The most distinctive residue of this site is a loop glutamate on the target, a DUF2577 domain-containing protein, where framework, CDR2 and CDR3 residues of a nanobody converge. Every structure and binding outcome here is predicted by computation, and none has been measured.

Target sequence: MQNDYNMIANLIKNMAVNAVDATVPVTILTGKVISEAPLQIALDSKMIIPEERIKLTKNTSDWTAEISVDHITENRSGGGGYALFESHNHEYKGRKKFLIHNALKVGDEVWLIRETGGQRFIAFDRVYNPNTGCTTK

Starting nanobody: QVQLQESGGGLVQPGGSLRLSCAASGFTVDDYSMSWVRQAPGEGREWVSTIWAGTDETTYADSVKGRFTIARDNVKNTLYLLMDSLKSDDTAVYYCARRGLPEDQRLYWGQGTQVTVSS

Here is the predicted structure of the unmutated complex.
Amino acid sequence: MQNDYNMIANLIKNMAVNAVDATVPVTILTGKVISEAPLQIALDSKMIIPEERIKLTKNTSDWTAEISVDHITENRSGGGGYALFESHNHEYKGRKKFLIHNALKVGDEVWLIRETGGQRFIAFDRVYNPNTGCTTK
Amino acid sequence: QVQLQESGGGLVQPGGSLRLSCAASGFTVDDYSMSWVRQAPGEGREWVSTIWAGTDETTYADSVKGRFTIARDNVKNTLYLLMDSLKSDDTAVYYCARRGLPEDQRLYWGQGTQVTVSS
Repeated sequence: MQNDYNMIANLIKNMAVNAVDATVPVTILTGKVISEAPLQIALDSKMIIPEERIKLTKNTSDWTAEISVDHITENRSGGGGYALFESHNHEYKGRKKFLIHNALKVGDEVWLIRETGGQRFIAFDRVYNPNTGCTTK
Repeated sequence: QVQLQESGGGLVQPGGSLRLSCAASGFTVDDYSMSWVRQAPGEGREWVSTIWAGTDETTYADSVKGRFTIARDNVKNTLYLLMDSLKSDDTAVYYCARRGLPEDQRLYWGQGTQVTVSS
């Protein structure tokens, strides 16, 4: 009866799929931030990832940037009784420190990489769709 | 160096109100995002609210939206949580928290203040 061969073939296919899934391969997911302190991210399956299992990037955390700035304003001169007032400019140069506020907020949708083994996740950036308001209509 | 001291907790009836305070020292509350977190007996820590540095944007857990308000007073260097319409589920120790700088990423916590909502 043909049904016995089909049942065996399906069993073998299911065993093969289960063997691959047991390795917990790396994958890309999305999640939603539901807590900011401690950080918690909910997956679509209602699984909640606790803070200790989340790795952040500079795109998803606060961090200090050092930026080299080399900006010179235009030369200016003037003034009545101007014998001592010469042309000069203002220079804003050097390495400046800035705190970049990229920490995740509740309601943010984030791209996640589930690392092999399924124990840790990288929240590497927010889902960003800047042209969702750009309509062909 | 960084020190956080919560106060204002107590026993209150359901539907009542409380204002929690968090006195900060060692830093300026306006420079950092600050949060309230609570922990009921035998449970994990639950995020309540954040006020964000720079913008003063506020965020709230769904369980407290419309009932709680986070605020800060930069003159007094103090964070507040105004709690209205309290429920028995709000019974917990409330902590104020500040996240560390990126190198550290740890939360700094106060000692906590007990809020008990009991009929």

Numbering runs sequentially along each chain, without an antibody scheme, which makes that glutamate E36. In the starting design, the binder's T50 and T59 hydrogen bond to it, while the binder's R99 bonds to its backbone and forms a salt bridge with target E51. Framework residues V37, R45 and W47 cover the target from S35 to P38. Nearby, the binder's W52 and E57 meet target K105, and its P102 rests on target D62 and W63.

Each mutant is made from, and compared with, the working design, meaning the best one so far.

## Mutant 1: G100P

G100P, in CDR3, weakens predicted binding. The glycine has no stable contact with the target, and the mutant cannot be placed reliably, so contacts do not explain the result. Proline restricts the backbone and may prevent a loop shape that glycine allows.

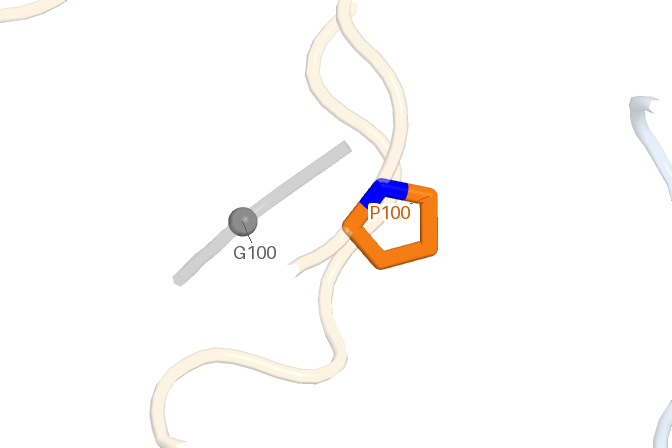
G100P, with the old side chain gray and the new one orange; target residues, blue in these close-ups, are too distant to be drawn here. Only one of the repeated predictions is pictured each time, with dashes for its possible hydrogen bonds; the text goes by what most predictions agree on, which may be fewer bonds.

## Mutant 2: T50V

The predicted effect of T50V, in CDR2, is negative. Valine is about the size of threonine but lacks the hydroxyl that bonds to target E36. The mutant gives no dependable model of the complex, though losing that polar partner is the likely cost.

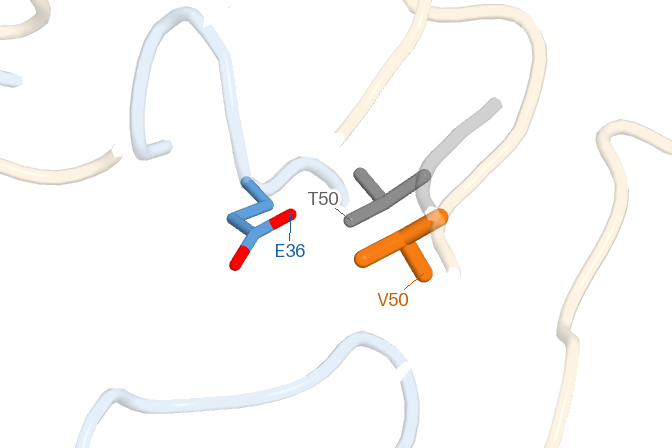
T50V beside target E36.

## Mutant 3: T50E

With T50E at the same position, predicted binding is weaker, and the binder's placement is uncertain. Glutamate would replace a hydrogen bond donor with a negative charge next to target E36. Taken with the valine result, this suggests that the position needs a donor, and that polarity alone is not enough.

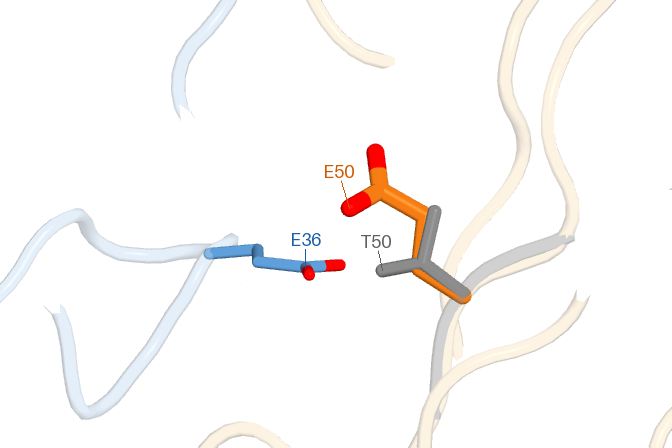
T50E laid onto the earlier design's pose, with target E36.

## Mutant 4: T59Y

T59Y, also in CDR2, has a negative predicted effect. The threonine hydrogen bonds to target E36, and no trustworthy pose emerges for the mutant. Tyrosine keeps a hydroxyl but carries it at the far end of a ring, probably too far out to make the same bond.

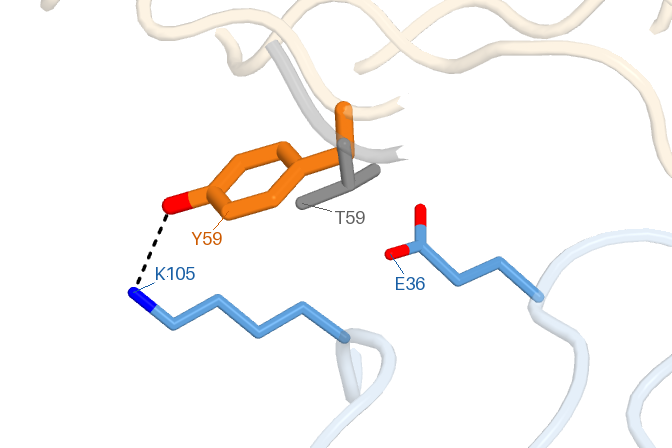
T59Y with target E36 and K105.

## Mutant 5: L107V

Predicted binding weakens with L107V in CDR3. Leucine sits against target A37, whereas the valine mutant has no well-defined position on the target. A shorter side chain, branched close to the backbone, may fail to reach alanine's small methyl group.

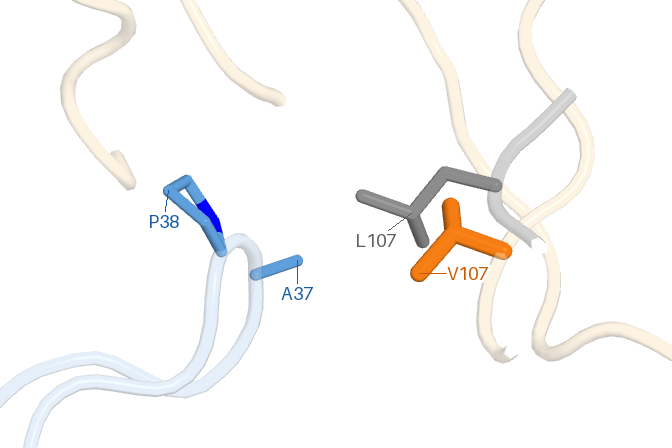
L107V near target A37 and P38.

## Mutant 6: Q105I

Q105I, in CDR3, leaves predicted binding about the same. Glutamine only grazes target L56 and D62, and isoleucine makes no lasting contact. There seems to be little to lose here in this design, and the glutamine stays.

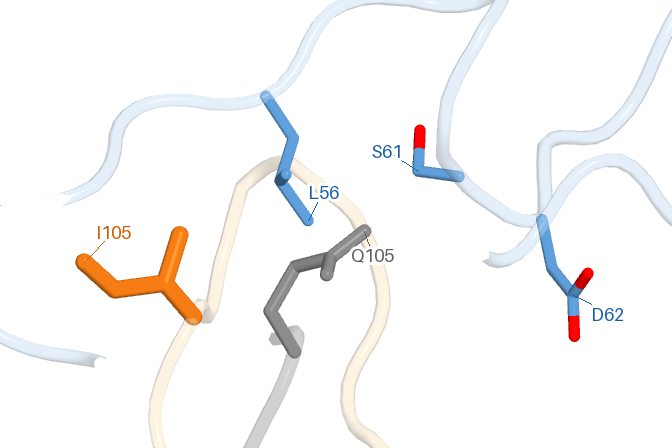
Q105I with target L56, S61 and D62.

## Mutant 7: L107M

The predicted effect of L107M is neutral. Methionine lies against target A37 just as leucine does. Set beside valine, this suggests that the position needs a nonpolar side chain with enough reach. The starting sequence remains the working design.

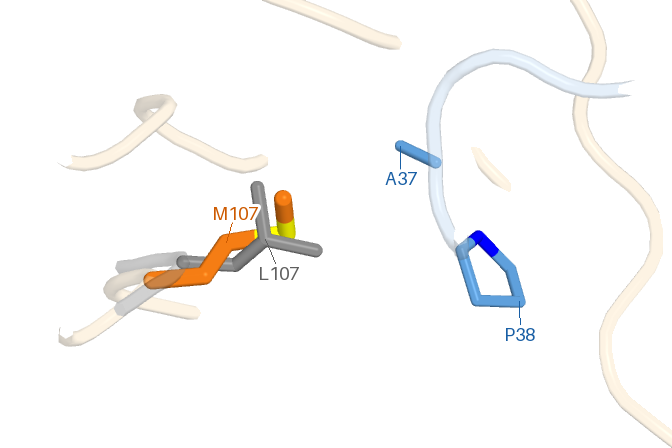
L107M near target A37 and P38.

## Mutant 8: W52E

W52E, in CDR2, makes predicted binding stronger and enters the working design. Tryptophan spreads over target E36, A103, L104 and K105. Glutamate trades that packing for a salt bridge with K105, and it both touches and hydrogen bonds to target H101. A flexible polar side chain appears to suit this partly charged patch better than a bulky aromatic one.

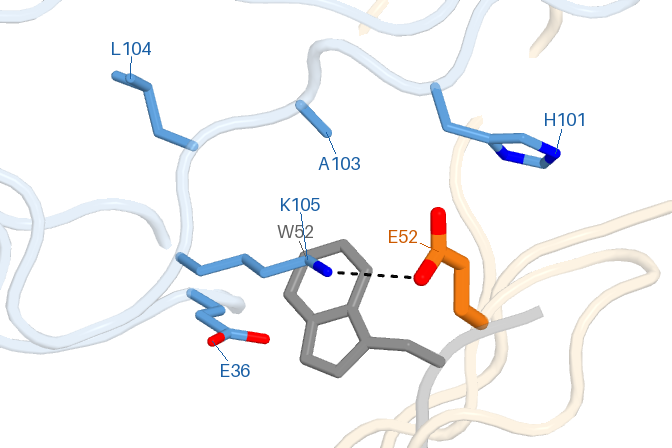
W52E among target E36, H101, A103, L104 and K105.

## Mutant 9: S33A

S33A, in CDR1, has a strongly negative predicted effect. Serine makes only glancing contact with target D62, yet the alanine mutant cannot be positioned with confidence. So light a contact hardly explains the size of the loss, although the hydroxyl may help to accommodate the nearby carboxylate or support the binder's own loops.

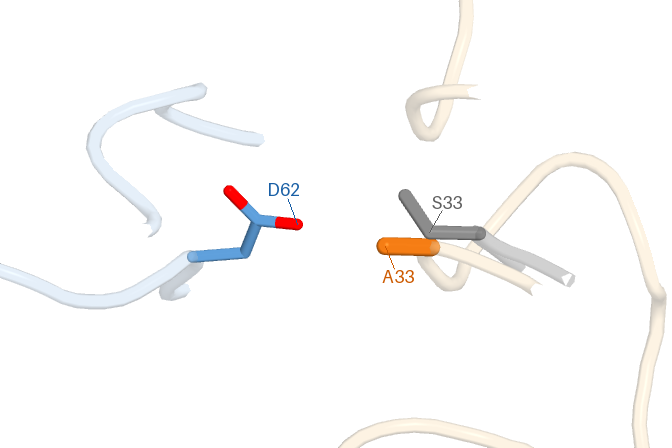
S33A beside target D62.

## Mutant 10: T55H

Predicted binding is essentially unchanged by T55H in CDR2. Threonine rests on target H101, while histidine only brushes it, and the hydrogen bond from binder E52 to H101 disappears. These contacts therefore seem dispensable here. With nothing gained, T55 stays.

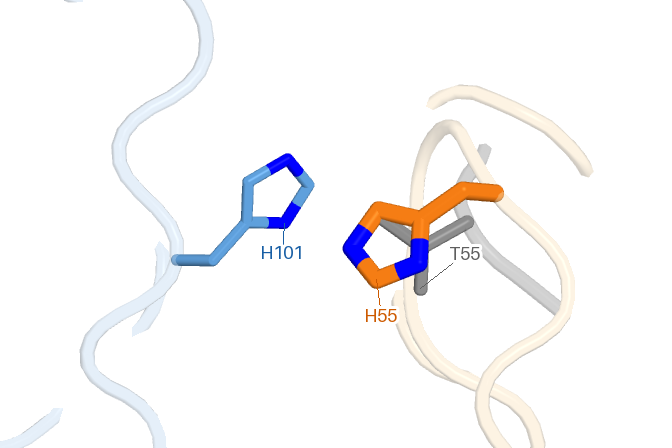
T55H beside target H101.

## Mutant 11: A53Y

With A53Y in CDR2, predicted binding is much weaker. Alanine lies just within reach of target L99 and H101, and the tyrosine mutant yields no reliable complex. The simplest inference is that a large ring has no room where this loop approaches the target's strand.

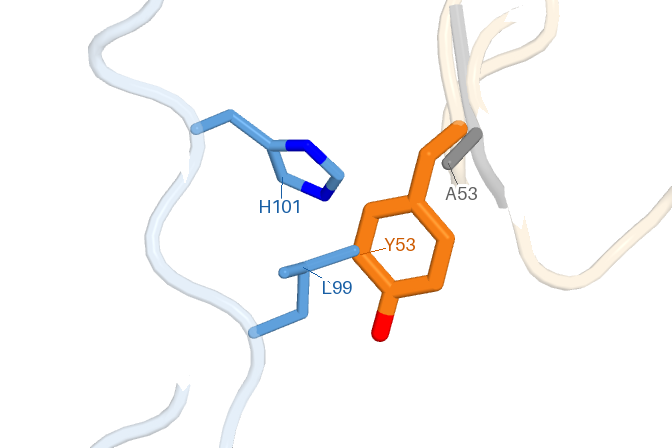
A53Y laid onto the earlier design's pose, with target L99 and H101.

## Mutant 12: D31G

The predicted effect of D31G, in CDR1, is negative. Both residues only skim target L99, so the visible changes lie elsewhere: binder E52 loses its hydrogen bond and packing with target H101 and sits close to the like-charged target E36. Glycine may loosen CDR1 and permit this unfavorable arrangement.

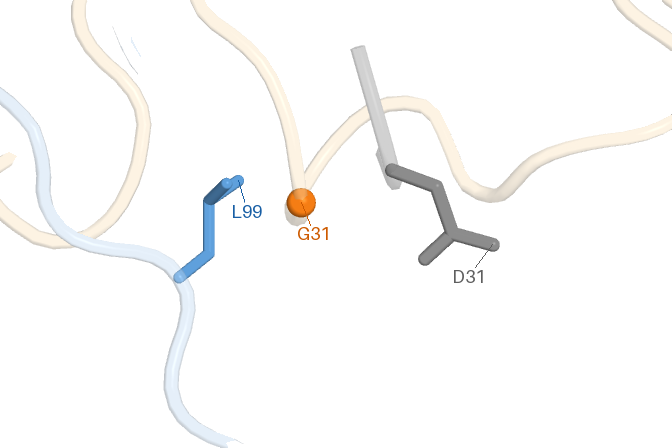
D31G near target L99.

## Mutant 13: S35F

S35F, in the binder's CDR1, has a positive predicted effect and is carried forward with W52E. Serine scarcely reaches target A37, whereas phenylalanine presses against both E36 and A37, and binder T50 also gains packing against E36. The ring probably fills space beside the target loop, enough to outweigh binder E52 losing its contacts with target H101.

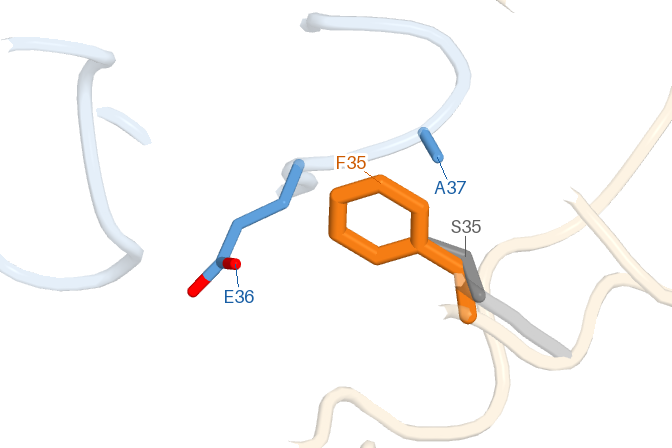
Binder substitution S35F with target E36 and A37.

## Mutant 14: R99M

R99M, in CDR3, makes predicted binding far weaker. In the current model, arginine has just a marginal contact with target E36, and the mutant's placement is unresolved, so these contacts explain little. The starting design offers a clue, since R99 there bonds to the E36 backbone and pairs with target E51. Methionine can do neither, and it removes a positive charge from beside an acidic surface.

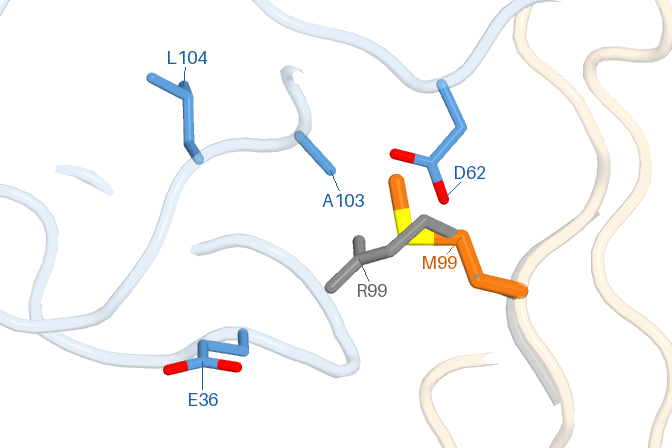
R99M laid onto the earlier design's pose, with target E36, D62, A103 and L104.

## Mutant 15: P102G

Predicted binding is stronger with P102G, in CDR3, and the substitution joins the working design. Proline at this stage only grazes target S61 and D62, while glycine makes a backbone-to-backbone hydrogen bond with D62. Glycine has the amide hydrogen that proline lacks, as well as more freedom to turn, and either could enable that bond.

Elsewhere, binder S33 gains a hydrogen bond to target D62, and binder E52 recovers its bond and packing with target H101, though T50 gives up its packing on target E36. The benefit may thus be spread across the binder's loops.

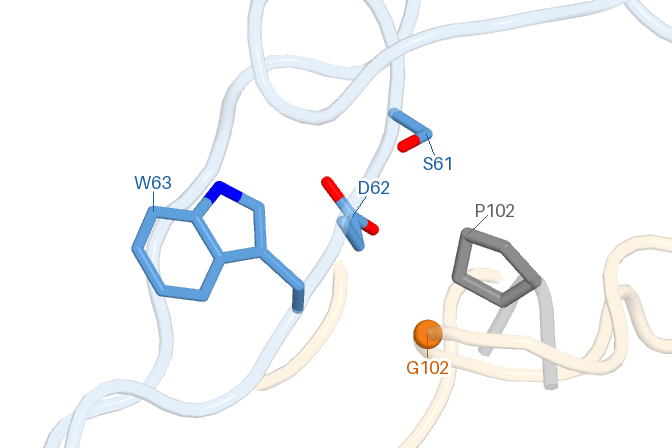
P102G with target S61, D62 and W63.

## Mutant 16: E52R

E52R reverses a CDR2 charge with little change in predicted binding. Glutamate's contacts with target H101 and its salt bridge to target K105 give way to an arginine that pairs with target E36 and leans on K105. Binder E57 takes over the K105 salt bridge. Either charge evidently finds a partner here, so the earlier gain over tryptophan is unlikely to depend on negative charge as such. E52 stays.

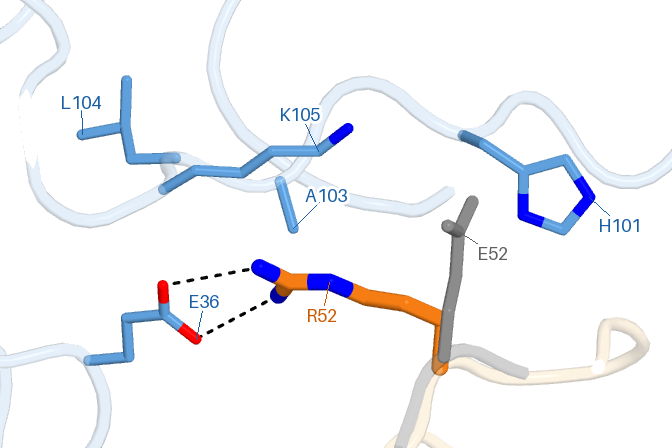
E52R among target E36, H101, A103, L104 and K105.

## Mutant 17: F35M

The predicted effect of F35M, in CDR1, is strongly negative. Methionine keeps the contact with target A37 but loses the ring's packing on E36, and the polar network shifts. Binder T59 no longer bonds to E36. Binder R99 exchanges its links to the E36 backbone and target E51 for salt bridges with target E36 and D62, while binder E52 approaches the like-charged D62. The rigid ring may hold the interface in register, and the new salt bridges do not make up for its removal.

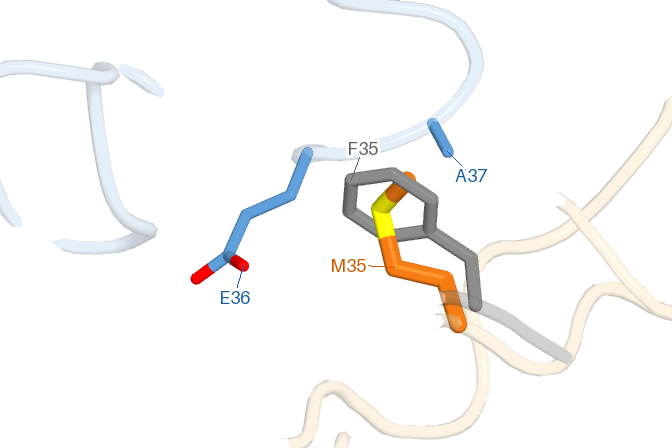
F35M with target E36 and A37.

## Mutant 18: Q105T

Q105T, in CDR3, makes no appreciable difference to predicted binding. By now glutamine lies against target L56 and S61 and hydrogen bonds to the backbone of target D62. Threonine retains only the L56 contact, which suggests that the others contribute little net benefit. Q105 stays.

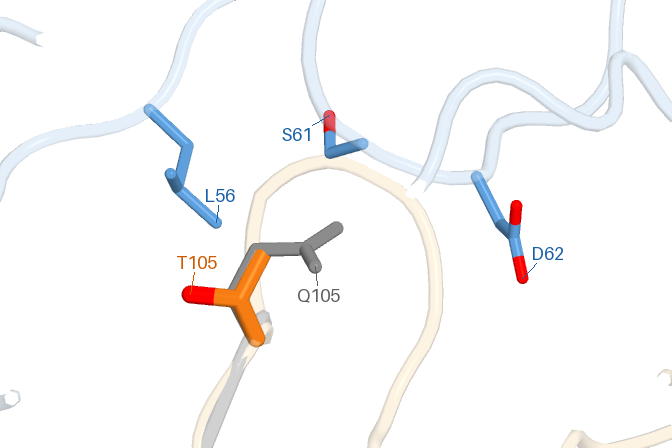
Q105T with target L56, S61 and D62.

## The resulting design

The best design in the series carries W52E, S35F and P102G. Its predicted binding is much stronger than that of the start, and its modelled interface is moderately confident.

Final nanobody: QVQLQESGGGLVQPGGSLRLSCAASGFTVDDYSMFWVRQAPGEGREWVSTIEAGTDETTYADSVKGRFTIARDNVKNTLYLLMDSLKSDDTAVYYCARRGLGEDQRLYWGQGTQVTVSS

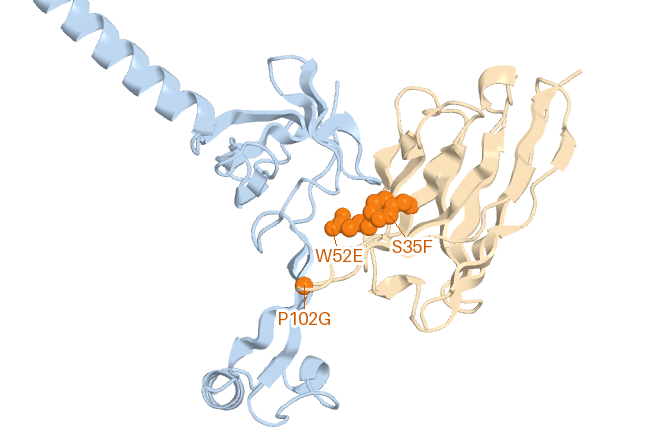
The whole final complex, with the target pale blue, the binder pale orange and the side chains that differ from the start as orange spheres.

The predictions favor a binder that surrounds target E36 and A37 with hydrogen bond donors and close packing. On the binder, that means threonines at 50 and 59, phenylalanine at 35, and arginine at 99 to link the E36 backbone with target E51. Leucine or methionine at 107 supplies nonpolar reach. Framework V37 and W47 also cover this loop, though no substitution tests them.

Toward target D62 and H101, the predictions favor small binder residues: serine at 33 and glycine at 102, which bond to D62, and alanine at 53, which makes a backbone hydrogen bond with H101 in the final model. Position 52 suits a long side chain of either charge, while 55 and 105 tolerate the replacements tried.

The changes to avoid in the binder are proline at 100 or 102, glycine at 31, tyrosine's bulk at 53 or 59, and a short side chain at 107. Predicted binding also suffers on giving up the hydroxyl at 50, and suffers greatly without the hydroxyl at 33, with methionine in place of the ring at 35, or with methionine in place of the arginine at 99.